Minibinder design against type IV pilus assembly PilZ

The target was the type IV pilus assembly protein PilZ from Desulfonatronospira, possibly a single domain of it.

Target sequence: MSDFFGEFNFDYETGTRRRAYRISIPGLYVRIRGLEHAFPVQDISATGVAFENTYRQHLDYQPGDEMELDLLIKDRTYLEELKALLVRHRDFMLACEFHDLGLRQEAGLDKLVLEVQKKWIAAKKKKRAEEKNEKT

Starting binder sequence: SRQEMIDESFDLLIEATEDDERLVNIFKRLKREARRGGFREVRKEVERVLDGVERTADKEDENTKLILNAMHFAIHLLQ

A model of the two together, with the target as the first chain:
């Protein structure tokens, strides 16, 4: 059971779930309902989110706990009350799986993931251009 | 719309694999098939490509991670 909850959202070996590629996503944060602080997102997909407890505070959450998350872009709430299951809490990193999302939440999350992927490919192209210039 | 997102996801895959003509041609074909509504078969084909990349590619490579994540997202949209 721990392998299913802790592994399948980040190191899942089959092709049906997102594998974590850890990048910093500027301006994207998560706030846990009931807490004041927003945490930087490390990874996001259509099915889940990983974020860092940058305050290094003790958070009394265990795998299997239910949470409600707000997604924020540049201090503005983008999506609210995302139902999430905590699947991994290790080394100040929390990984959650979304569930029971409404249609507007699903559409907004899909759009966000697509935009993140666009940023990834833009970064790849910039890196390739820099490598080409170094060879010349 | 959902179809527009599917189209964009395949466009991202084509762009991400631009150095591999075989993959580009596969994703162009799958984009056309998805426009015709063959979501289940297209999803299975993307899953086959994903499995092939996972078996043979360096998973620490950033471009490989991007391609894998983009394929996972396309599979999600094709449900």
């Amino acid at each position: 059971m721990s392998d299913f909850f802790g592994e399948f959202n980040f190191d899942y070996e089959t092709g049906t779930r997102r594998r974590a590629y850890r990048i910093s996503i500027p301006g994207l944060y998560v706030r846990i309902r009931g807490l004041e602080h927003a945490f930087p997102v490390q990874d996001i997909s259509a099915t889940g989110v990983a974020f860092e407890n940058t305050y290094r505070q003790h958070l009394d959450y265990q795998p299997g706990d239910e949470m409600e998350l707000d997604l924020l872009i540049k201090d503005r709430t983008y999506l609210e009350e995302l139902k999430a299951l905590l699947v991994r809490h290790r080394d100040f990193m929390l990984a959650c799986e979304f569930h029971d999302l409404g249609l507007r939440q699903e559409a907004g999350l899909d759009k966000l993931v697509l935009e993140v992927q666009k940023k990834w490919i833009a970064a790849k192209k910039k890196k390739r251009a820099e490598e080409k210039n170094e060879k010349t | 719309s959902r179809q527009e997102m599917i189209d964009e996801s395949f466009d991202l895959l084509i762009e991400a694999t631009e150095d591999d003509e075989r993959l580009v041609n596969i994703f162009k074909r799958l984009k056309r098939e998805a426009r015709r509504g063959g979501f289940r078969e297209v999803r299975k084909e993307v899953e086959r490509v994903l499995d092939g990349v996972e078996r043979t590619a360096d998973k620490e490579d950033e471009n490989t991670k991007l391609i894998l994540n983009a394929m996972h997202f396309a599979i999600h949209l094709l449900q």

All structures and effects described here were predicted, and none was measured.

The first candidate changed binder Glu8 to Phe and Glu18 to Asp. Glu8, in helix 1, had rested against target Leu114 and formed a salt bridge with Lys118, while Glu18, in a loop, had paired with target Arg128. The pair was flagged as probably binding far more loosely than the starting sequence. No reliable binding arrangement emerged, so the cause was unclear, though phenylalanine could not have kept the salt bridge.

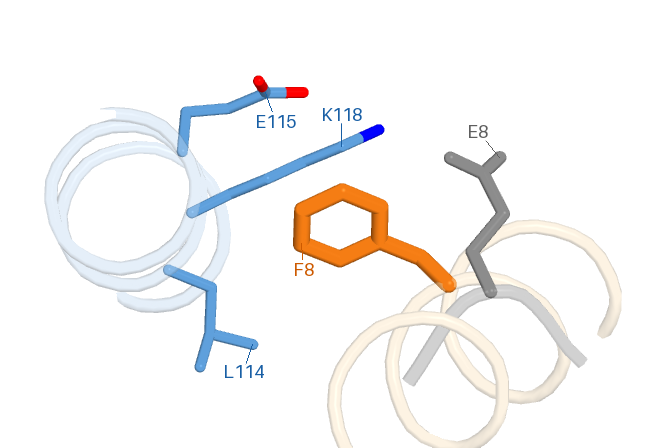
Glu8 to Phe near target Leu114 and Lys118, with the old side chain gray, the new one orange and target residues blue. Here and below, any dashes link polar atoms that lie close in one sampled model; the discussion ignores those that don't recur across predictions.

The second candidate changed Ala70 to Ile and Phe73 to His in helix 4. Ala70 had only grazed target Gln117, and Phe73 had lain against target Asp110, Val113, Leu114 and Gln117. The prediction was a gain in affinity, and this became the parent sequence. The binder shifted, Ile70 met Gln117, and His73 kept its other neighbors while hydrogen-bonding to Asp110. Binder His76 lost its bond to that aspartate, and binder Leu77 came against it. A polar ring plausibly suited the acidic neighbor and a larger side chain filled space at 70, but their contributions could not be separated.

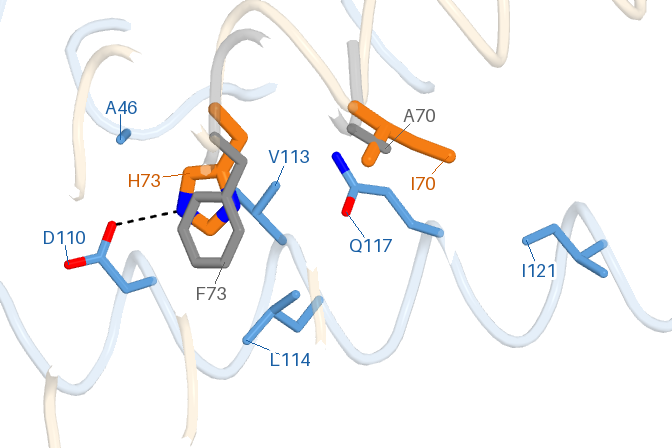
Phe73 to His and Ala70 to Ile, with target Asp110, Val113, Leu114 and Gln117.

Next came Glu47 to Val and Leu50 to Ile in helix 3, where both residues had just brushed target Arg18. Relative to the parent sequence, the modelled association was essentially unaltered, and neither replacement was kept. Val47 had no lasting contact, Ile50 stayed marginal, and binder Asn69 lost touch with target Trp120. Helix 3 seemed too peripheral to matter much.

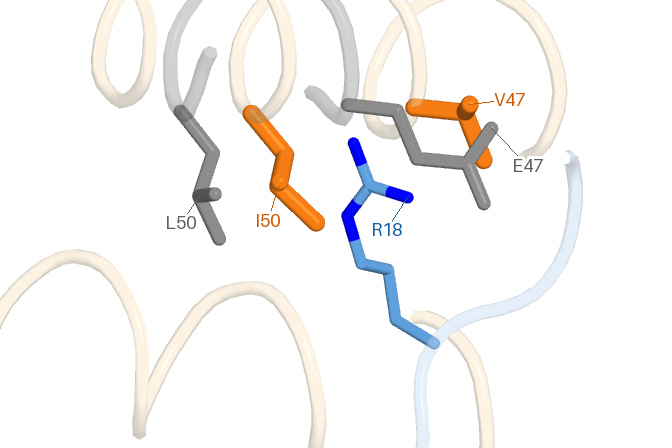
Glu47 to Val and Leu50 to Ile near target Arg18.

The fourth candidate combined Met5 to Trp with Lys59 to Gln. Met5, in helix 1, had touched target Asp110 and Leu114, while the loop residue Lys59 had no regular partner. Binding was flagged as probably indistinguishable from the parent sequence, which stayed. Trp5 also reached target Ala107, and Gln59 remained free. As the binder shifted, its Ala16 backbone bonded to target Lys124 and its Asn69 left Trp120, so gains and losses may have cancelled.

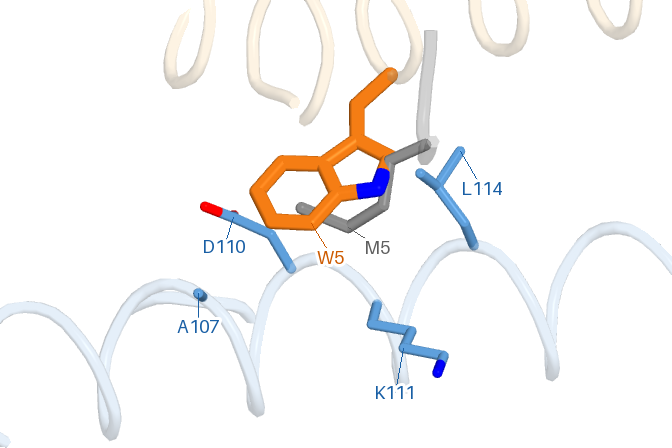
Met5 to Trp, with target Ala107, Asp110 and Leu114.

The fifth candidate changed Met5 to Phe and Asn69 to His. Met5 had the same two neighbors, and Asn69, in helix 4, had hydrogen-bonded to target Gln117 and leaned on Trp120. The computed result was a gain in affinity, making this the new parent sequence. Phe5 added target Ala107 and Lys111. His69 kept the old partners, touched target Phe4, and hydrogen-bonded to target Asp43 and the Ile44 backbone. Its ring apparently suited a site with both aromatic and polar groups, though Phe5 may have shared the credit.

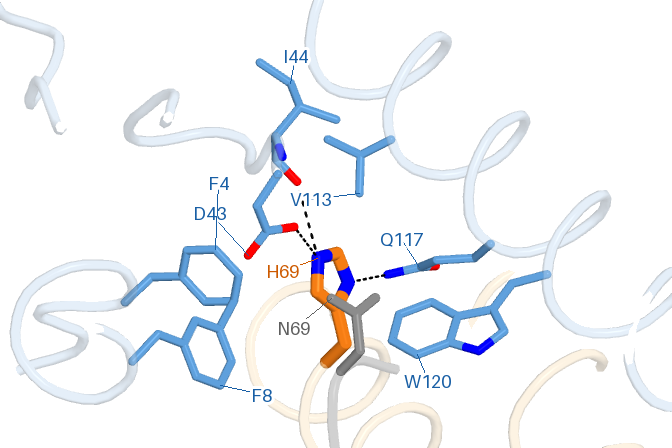
Asn69 to His among target Phe4, Asp43, Ile44, Gln117 and Trp120.

Glu60 to His was then paired with His73 to Lys. The loop residue Glu60 had skimmed target Arg18, and His73 had bonded to target Asp110 beside Val113 and Leu114. The predicted association weakened greatly, and the pair was dropped. His60 found no partner, while Lys73 kept its neighbors and formed a salt bridge with Asp110. Binder Leu68 met target Tyr21, but His69 lost its bond to the Ile44 backbone. A flexible charged chain may have fitted this partly hydrophobic site less well than a ring.

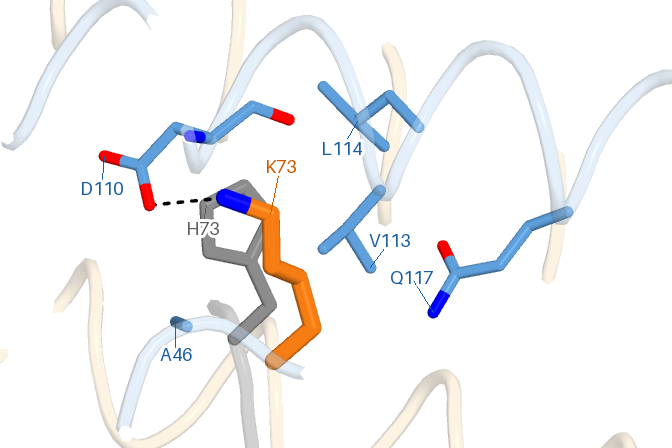
His73 to Lys, with target Asp110, Val113 and Leu114.

The seventh candidate changed Leu66 to Phe and His69 to Lys. Leu66, in helix 4, had contacted target Trp120, Ile121 and Lys124, and His69 had bonded to target Asp43, Ile44 and Gln117. Binding was flagged as probably looser, so the parent sequence stood. Phe66 traded Lys124 for Gln117. Lys69 paired with Asp43 and turned toward target Tyr21 and Ile23, a salt bridge that probably did not repay the lost histidine network.

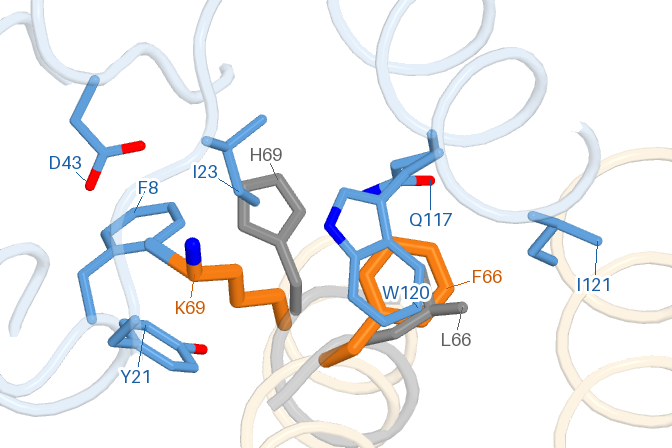
His69 to Lys and Leu66 to Phe, with target Tyr21, Asp43, Gln117 and Trp120.

The eighth candidate carried Leu12 to Ala and His73 to Asp. Leu12, in helix 1, had rested on target Lys118 and Ile121, and His73 had bonded to target Asp110. The prediction was a large loss in affinity, and both were discarded. Ala12 hardly reached Ile121, while Asp73 sat near the like charge of Asp110 and lost target Leu114. Reduced hydrophobic contact and repulsion were both plausible causes.

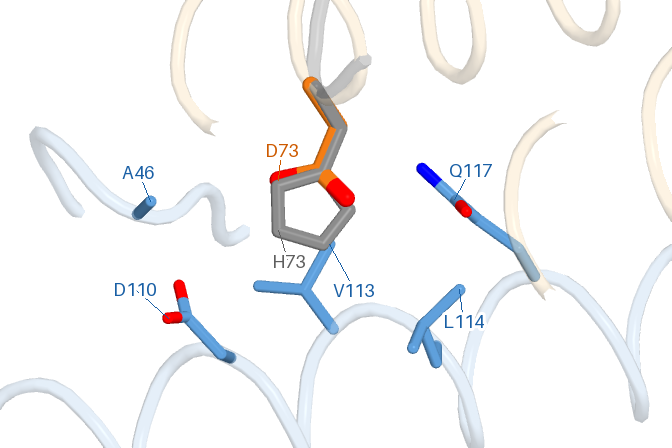
His73 to Asp, with target Asp110, Val113 and Leu114.

Leu12 to Met and His69 to Trp followed, at the contact with target Lys118 and Ile121 and the network around target Asp43. The modelled association was weaker than in the parent sequence, which was retained. Met12 added target Gln117. Trp69 lay against target Ile44, Val113, Val116, Gln117 and Trp120 but made no hydrogen bonds. The binder shifted, and its Glu8 left target Leu114. Bulk at 69 seemed a poor substitute for polar bonds.

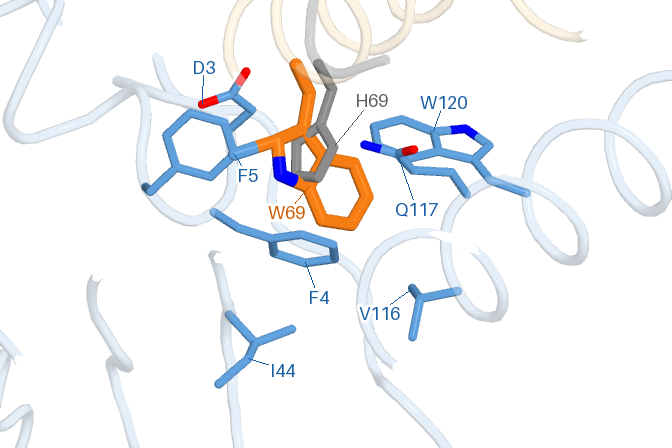
His69 to Trp, with target Ile44, Val116, Gln117 and Trp120.

The tenth candidate changed Ala16 to Leu in helix 1 and Leu77 to Ile in helix 4. Ala16 had grazed target Ile121, and Leu77 had sat against target Asp110. It was flagged as probably looser and set aside. Leu16 met Ile121, but Ile77 drew back from Asp110. The binder moved, with His69 gaining target Ile23 and His76 gaining target Thr47. Its Glu15 lost Ile121, and His69 lost Trp120 and a backbone bond to Gln117, which suggested a disturbed fit.

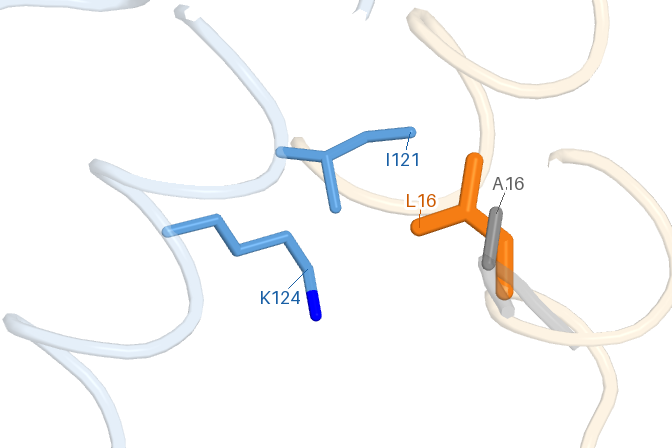
Ala16 to Leu near target Ile121 and Lys124.

Asp19 to Tyr came with Glu62 to Gly. The loop residue Asp19 had paired with target Arg128, and Glu62, in helix 4, had hydrogen-bonded to target Trp120. The prediction showed no real difference, and neither was kept. Both interactions disappeared, suggesting that they had contributed little.

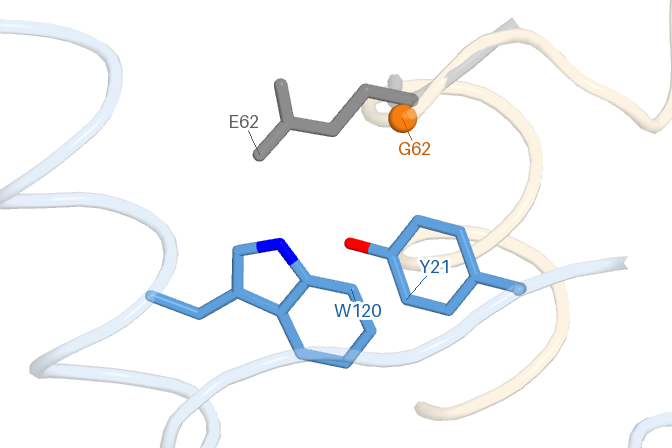
Glu62 to Gly near target Tyr21 and Trp120.

The twelfth candidate changed Glu60 to Asp and Ile75 to Asp. Glu60 had skimmed target Arg18, and Ile75, in helix 4, had no steady partner. The computed association was unaltered, and the parent sequence stayed. Asp60 only brushed target Arg19 and Asp75 remained clear, so both probably lay outside the main interface.

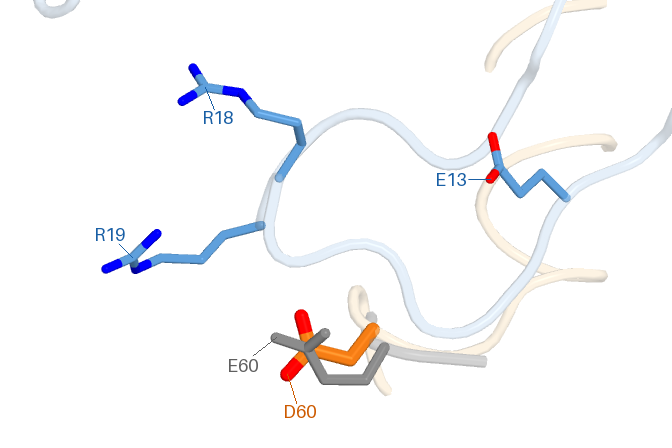
Glu60 to Asp near target Arg18 and Arg19.

Next were Leu12 to Phe and Leu66 to Asn. Both leucines had touched target Ile121, with Leu12 also on Lys118 and Leu66 on Trp120 and Lys124. Binding was flagged as probably indistinguishable, and the pair was not adopted. Phe12 added target Leu114 and Gln117, while Asn66 kept only Trp120 and bonded to target Arg22. Binder Glu8 lost its salt bridge and Glu15 eased off target Lys125, perhaps offsetting the gains.

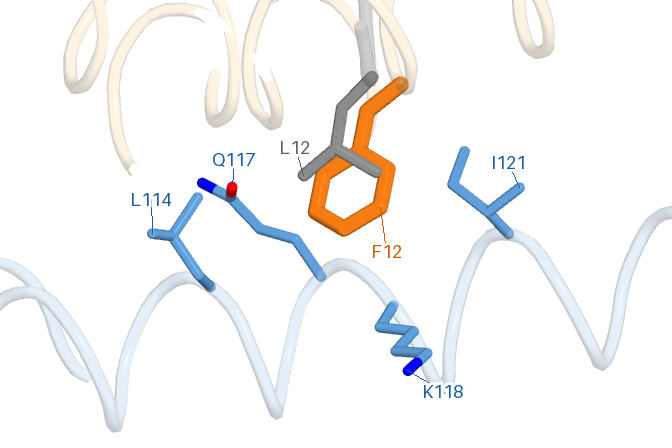
Leu12 to Phe, with target Leu114, Gln117, Lys118 and Ile121.

The fourteenth candidate changed Asp51 to Glu and Asn63 to Asp. Asp51, in helix 3, had no partner, and Asn63, in helix 4, had hydrogen-bonded to target Lys124. No real affinity difference was predicted, so the parent sequence remained. Glu51 stayed free, and Asp63 formed a salt bridge with Lys124, apparently worth about as much as the hydrogen bond.

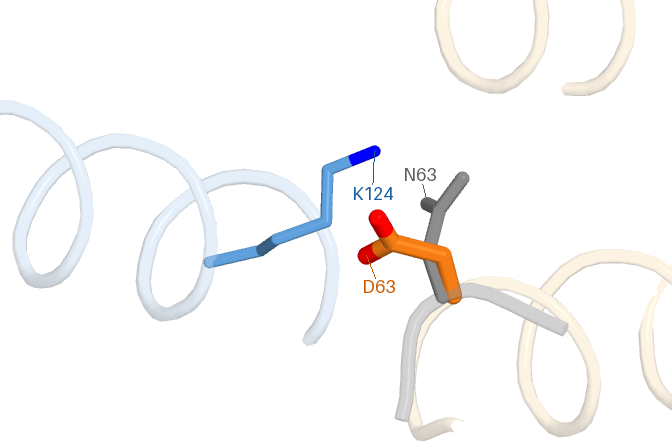
Asn63 to Asp beside target Lys124.

Glu62 to Gln was then combined with Leu77 to Tyr, replacing a bond to target Trp120 and a contact with target Asp110. The predicted association weakened sharply, and both were dropped. Gln62 scarcely reached Trp120, Tyr77 hydrogen-bonded to Asp110, and the binder's Ala16 backbone bonded to target Lys124. These contacts did not explain the loss, but the earlier tolerance of Gly62 cast suspicion on the bulky tyrosine.

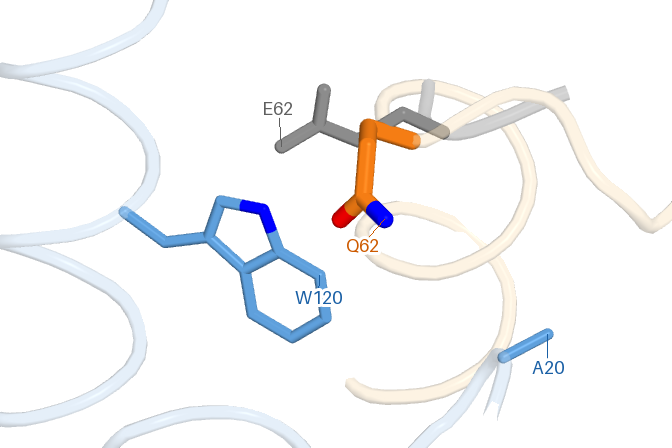
Glu62 to Gln near target Ala20 and Trp120.

The sixteenth candidate changed Glu62 to Phe and Leu66 to Tyr. Both had engaged target Trp120, and Leu66 also Ile121 and Lys124. It was flagged as probably no different and was not kept. Phe62 merely grazed target Tyr21, and Tyr66 lost Lys124. Binder Leu12 gained target Gln117 and Ile70 gained Ile121, possibly compensating.

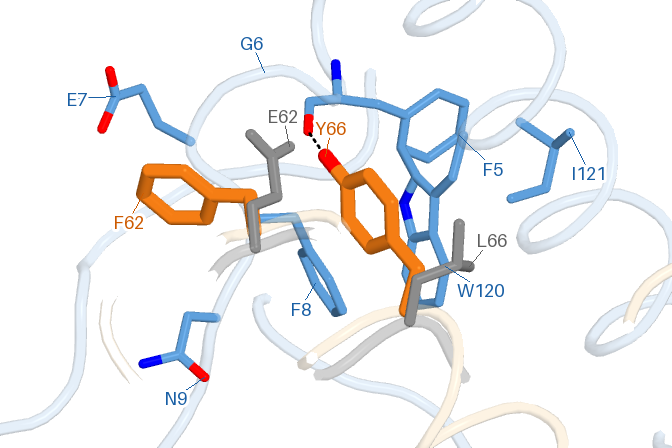
Leu66 to Tyr and Glu62 to Phe, with target Trp120 and Ile121.

Glu18 to Met came with Lys65 to His. Glu18 had paired with target Arg128, and Lys65, in helix 4, had lain against target Ala20 and Trp120. The prediction was no real change in affinity, and the parent sequence stood. His65 kept only Trp120, Met18 had no partner, and binder Asp19 also left Arg128. Those salt bridges thus looked dispensable, pointing to Phe8 as the likelier problem in the first candidate.

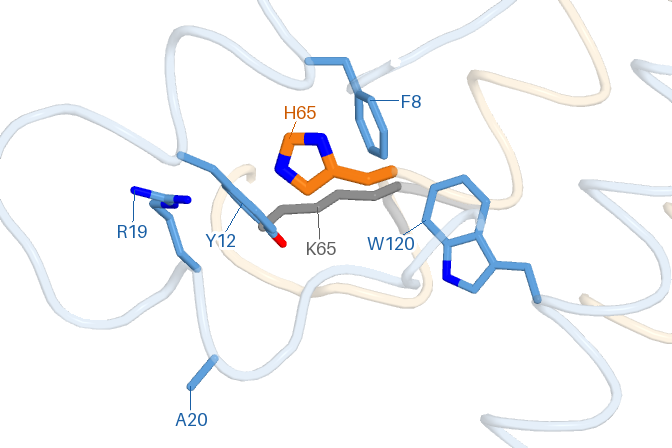
Lys65 to His near target Ala20 and Trp120.

The eighteenth candidate changed Glu54 to Gly and Glu60 to Asp. Glu54, in helix 3, had no regular contact, and Glu60 had skimmed target Arg18. The modelled association was unaltered, and neither was retained. Both new residues stayed clear of the target, which likely explained the indifference.

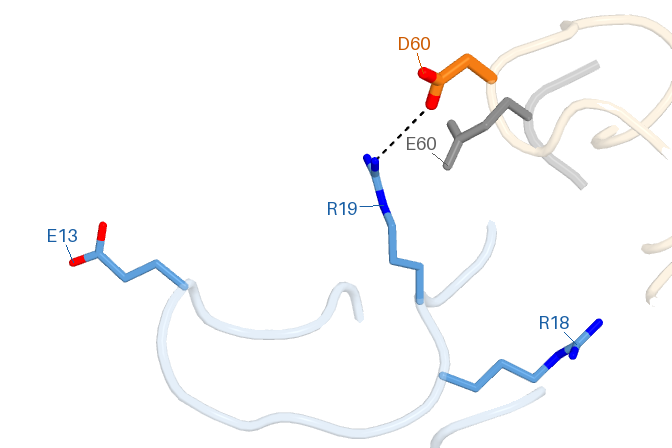
Glu60 to Asp, with target Glu13, Arg18 and Arg19.

The nineteenth candidate changed Glu62 to Asn and Gln79 to Ile. Glu62 had bonded to target Trp120, and the terminal Gln79 had brushed target Met1. Binding was flagged as probably indistinguishable, leaving the parent sequence in place. Asn62 hardly touched Trp120, and Ile79 had no partner. Binder Ala16 bonded through its backbone to target Lys124 and Glu60 met target Tyr21, with no evident benefit.

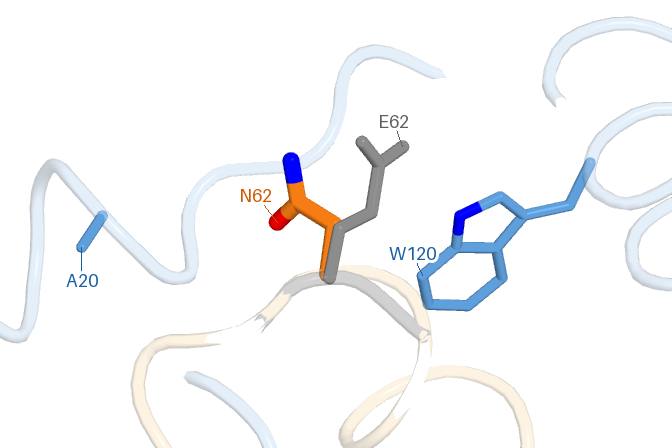
Glu62 to Asn near target Ala20 and Trp120.

The best design overall was the fifth candidate, carrying Met5 to Phe, Asn69 to His, Ala70 to Ile and Phe73 to His. It was predicted to bind far better than the start, with a confidently modelled interface.

Final binder sequence: SRQEFIDESFDLLIEATEDDERLVNIFKRLKREARRGGFREVRKEVERVLDGVERTADKEDENTKLILHIMHHAIHLLQ

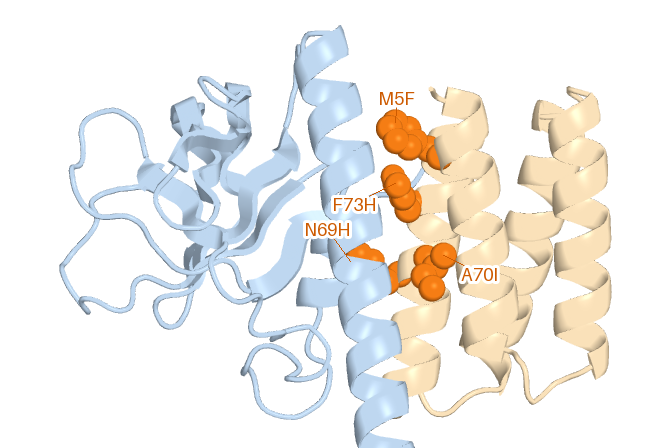
The final complex, with the target pale blue, the binder pale orange and side chains that differ from the start as orange spheres.

The predictions favored binder helices 1 and 4 lying along the target's helical face from Ala107 to Lys125, although replacements always came in pairs and individual roles remained inferences. They favored compact, hydrogen-bonding rings in helix 4: His69 toward target Asp43, Ile44 and Gln117, and His73 toward target Asp110. Around these, they favored hydrophobic binder residues, namely Phe5, leucine or similar bulk at 12, Ile70 and Leu77, along with an acidic Glu8 facing target Lys118. Binder positions 18, 19, 62, 63, 65 and 66 and the tested sites in helix 3 looked more permissive.

The predictions argued against candidates carrying Lys or Trp at binder position 69, Lys or Asp at 73, Tyr or Ile at 77, Phe at 8, Ala at 12 or Leu at 16. New salt bridges or extra bulk did not improve predicted binding when they displaced either histidine.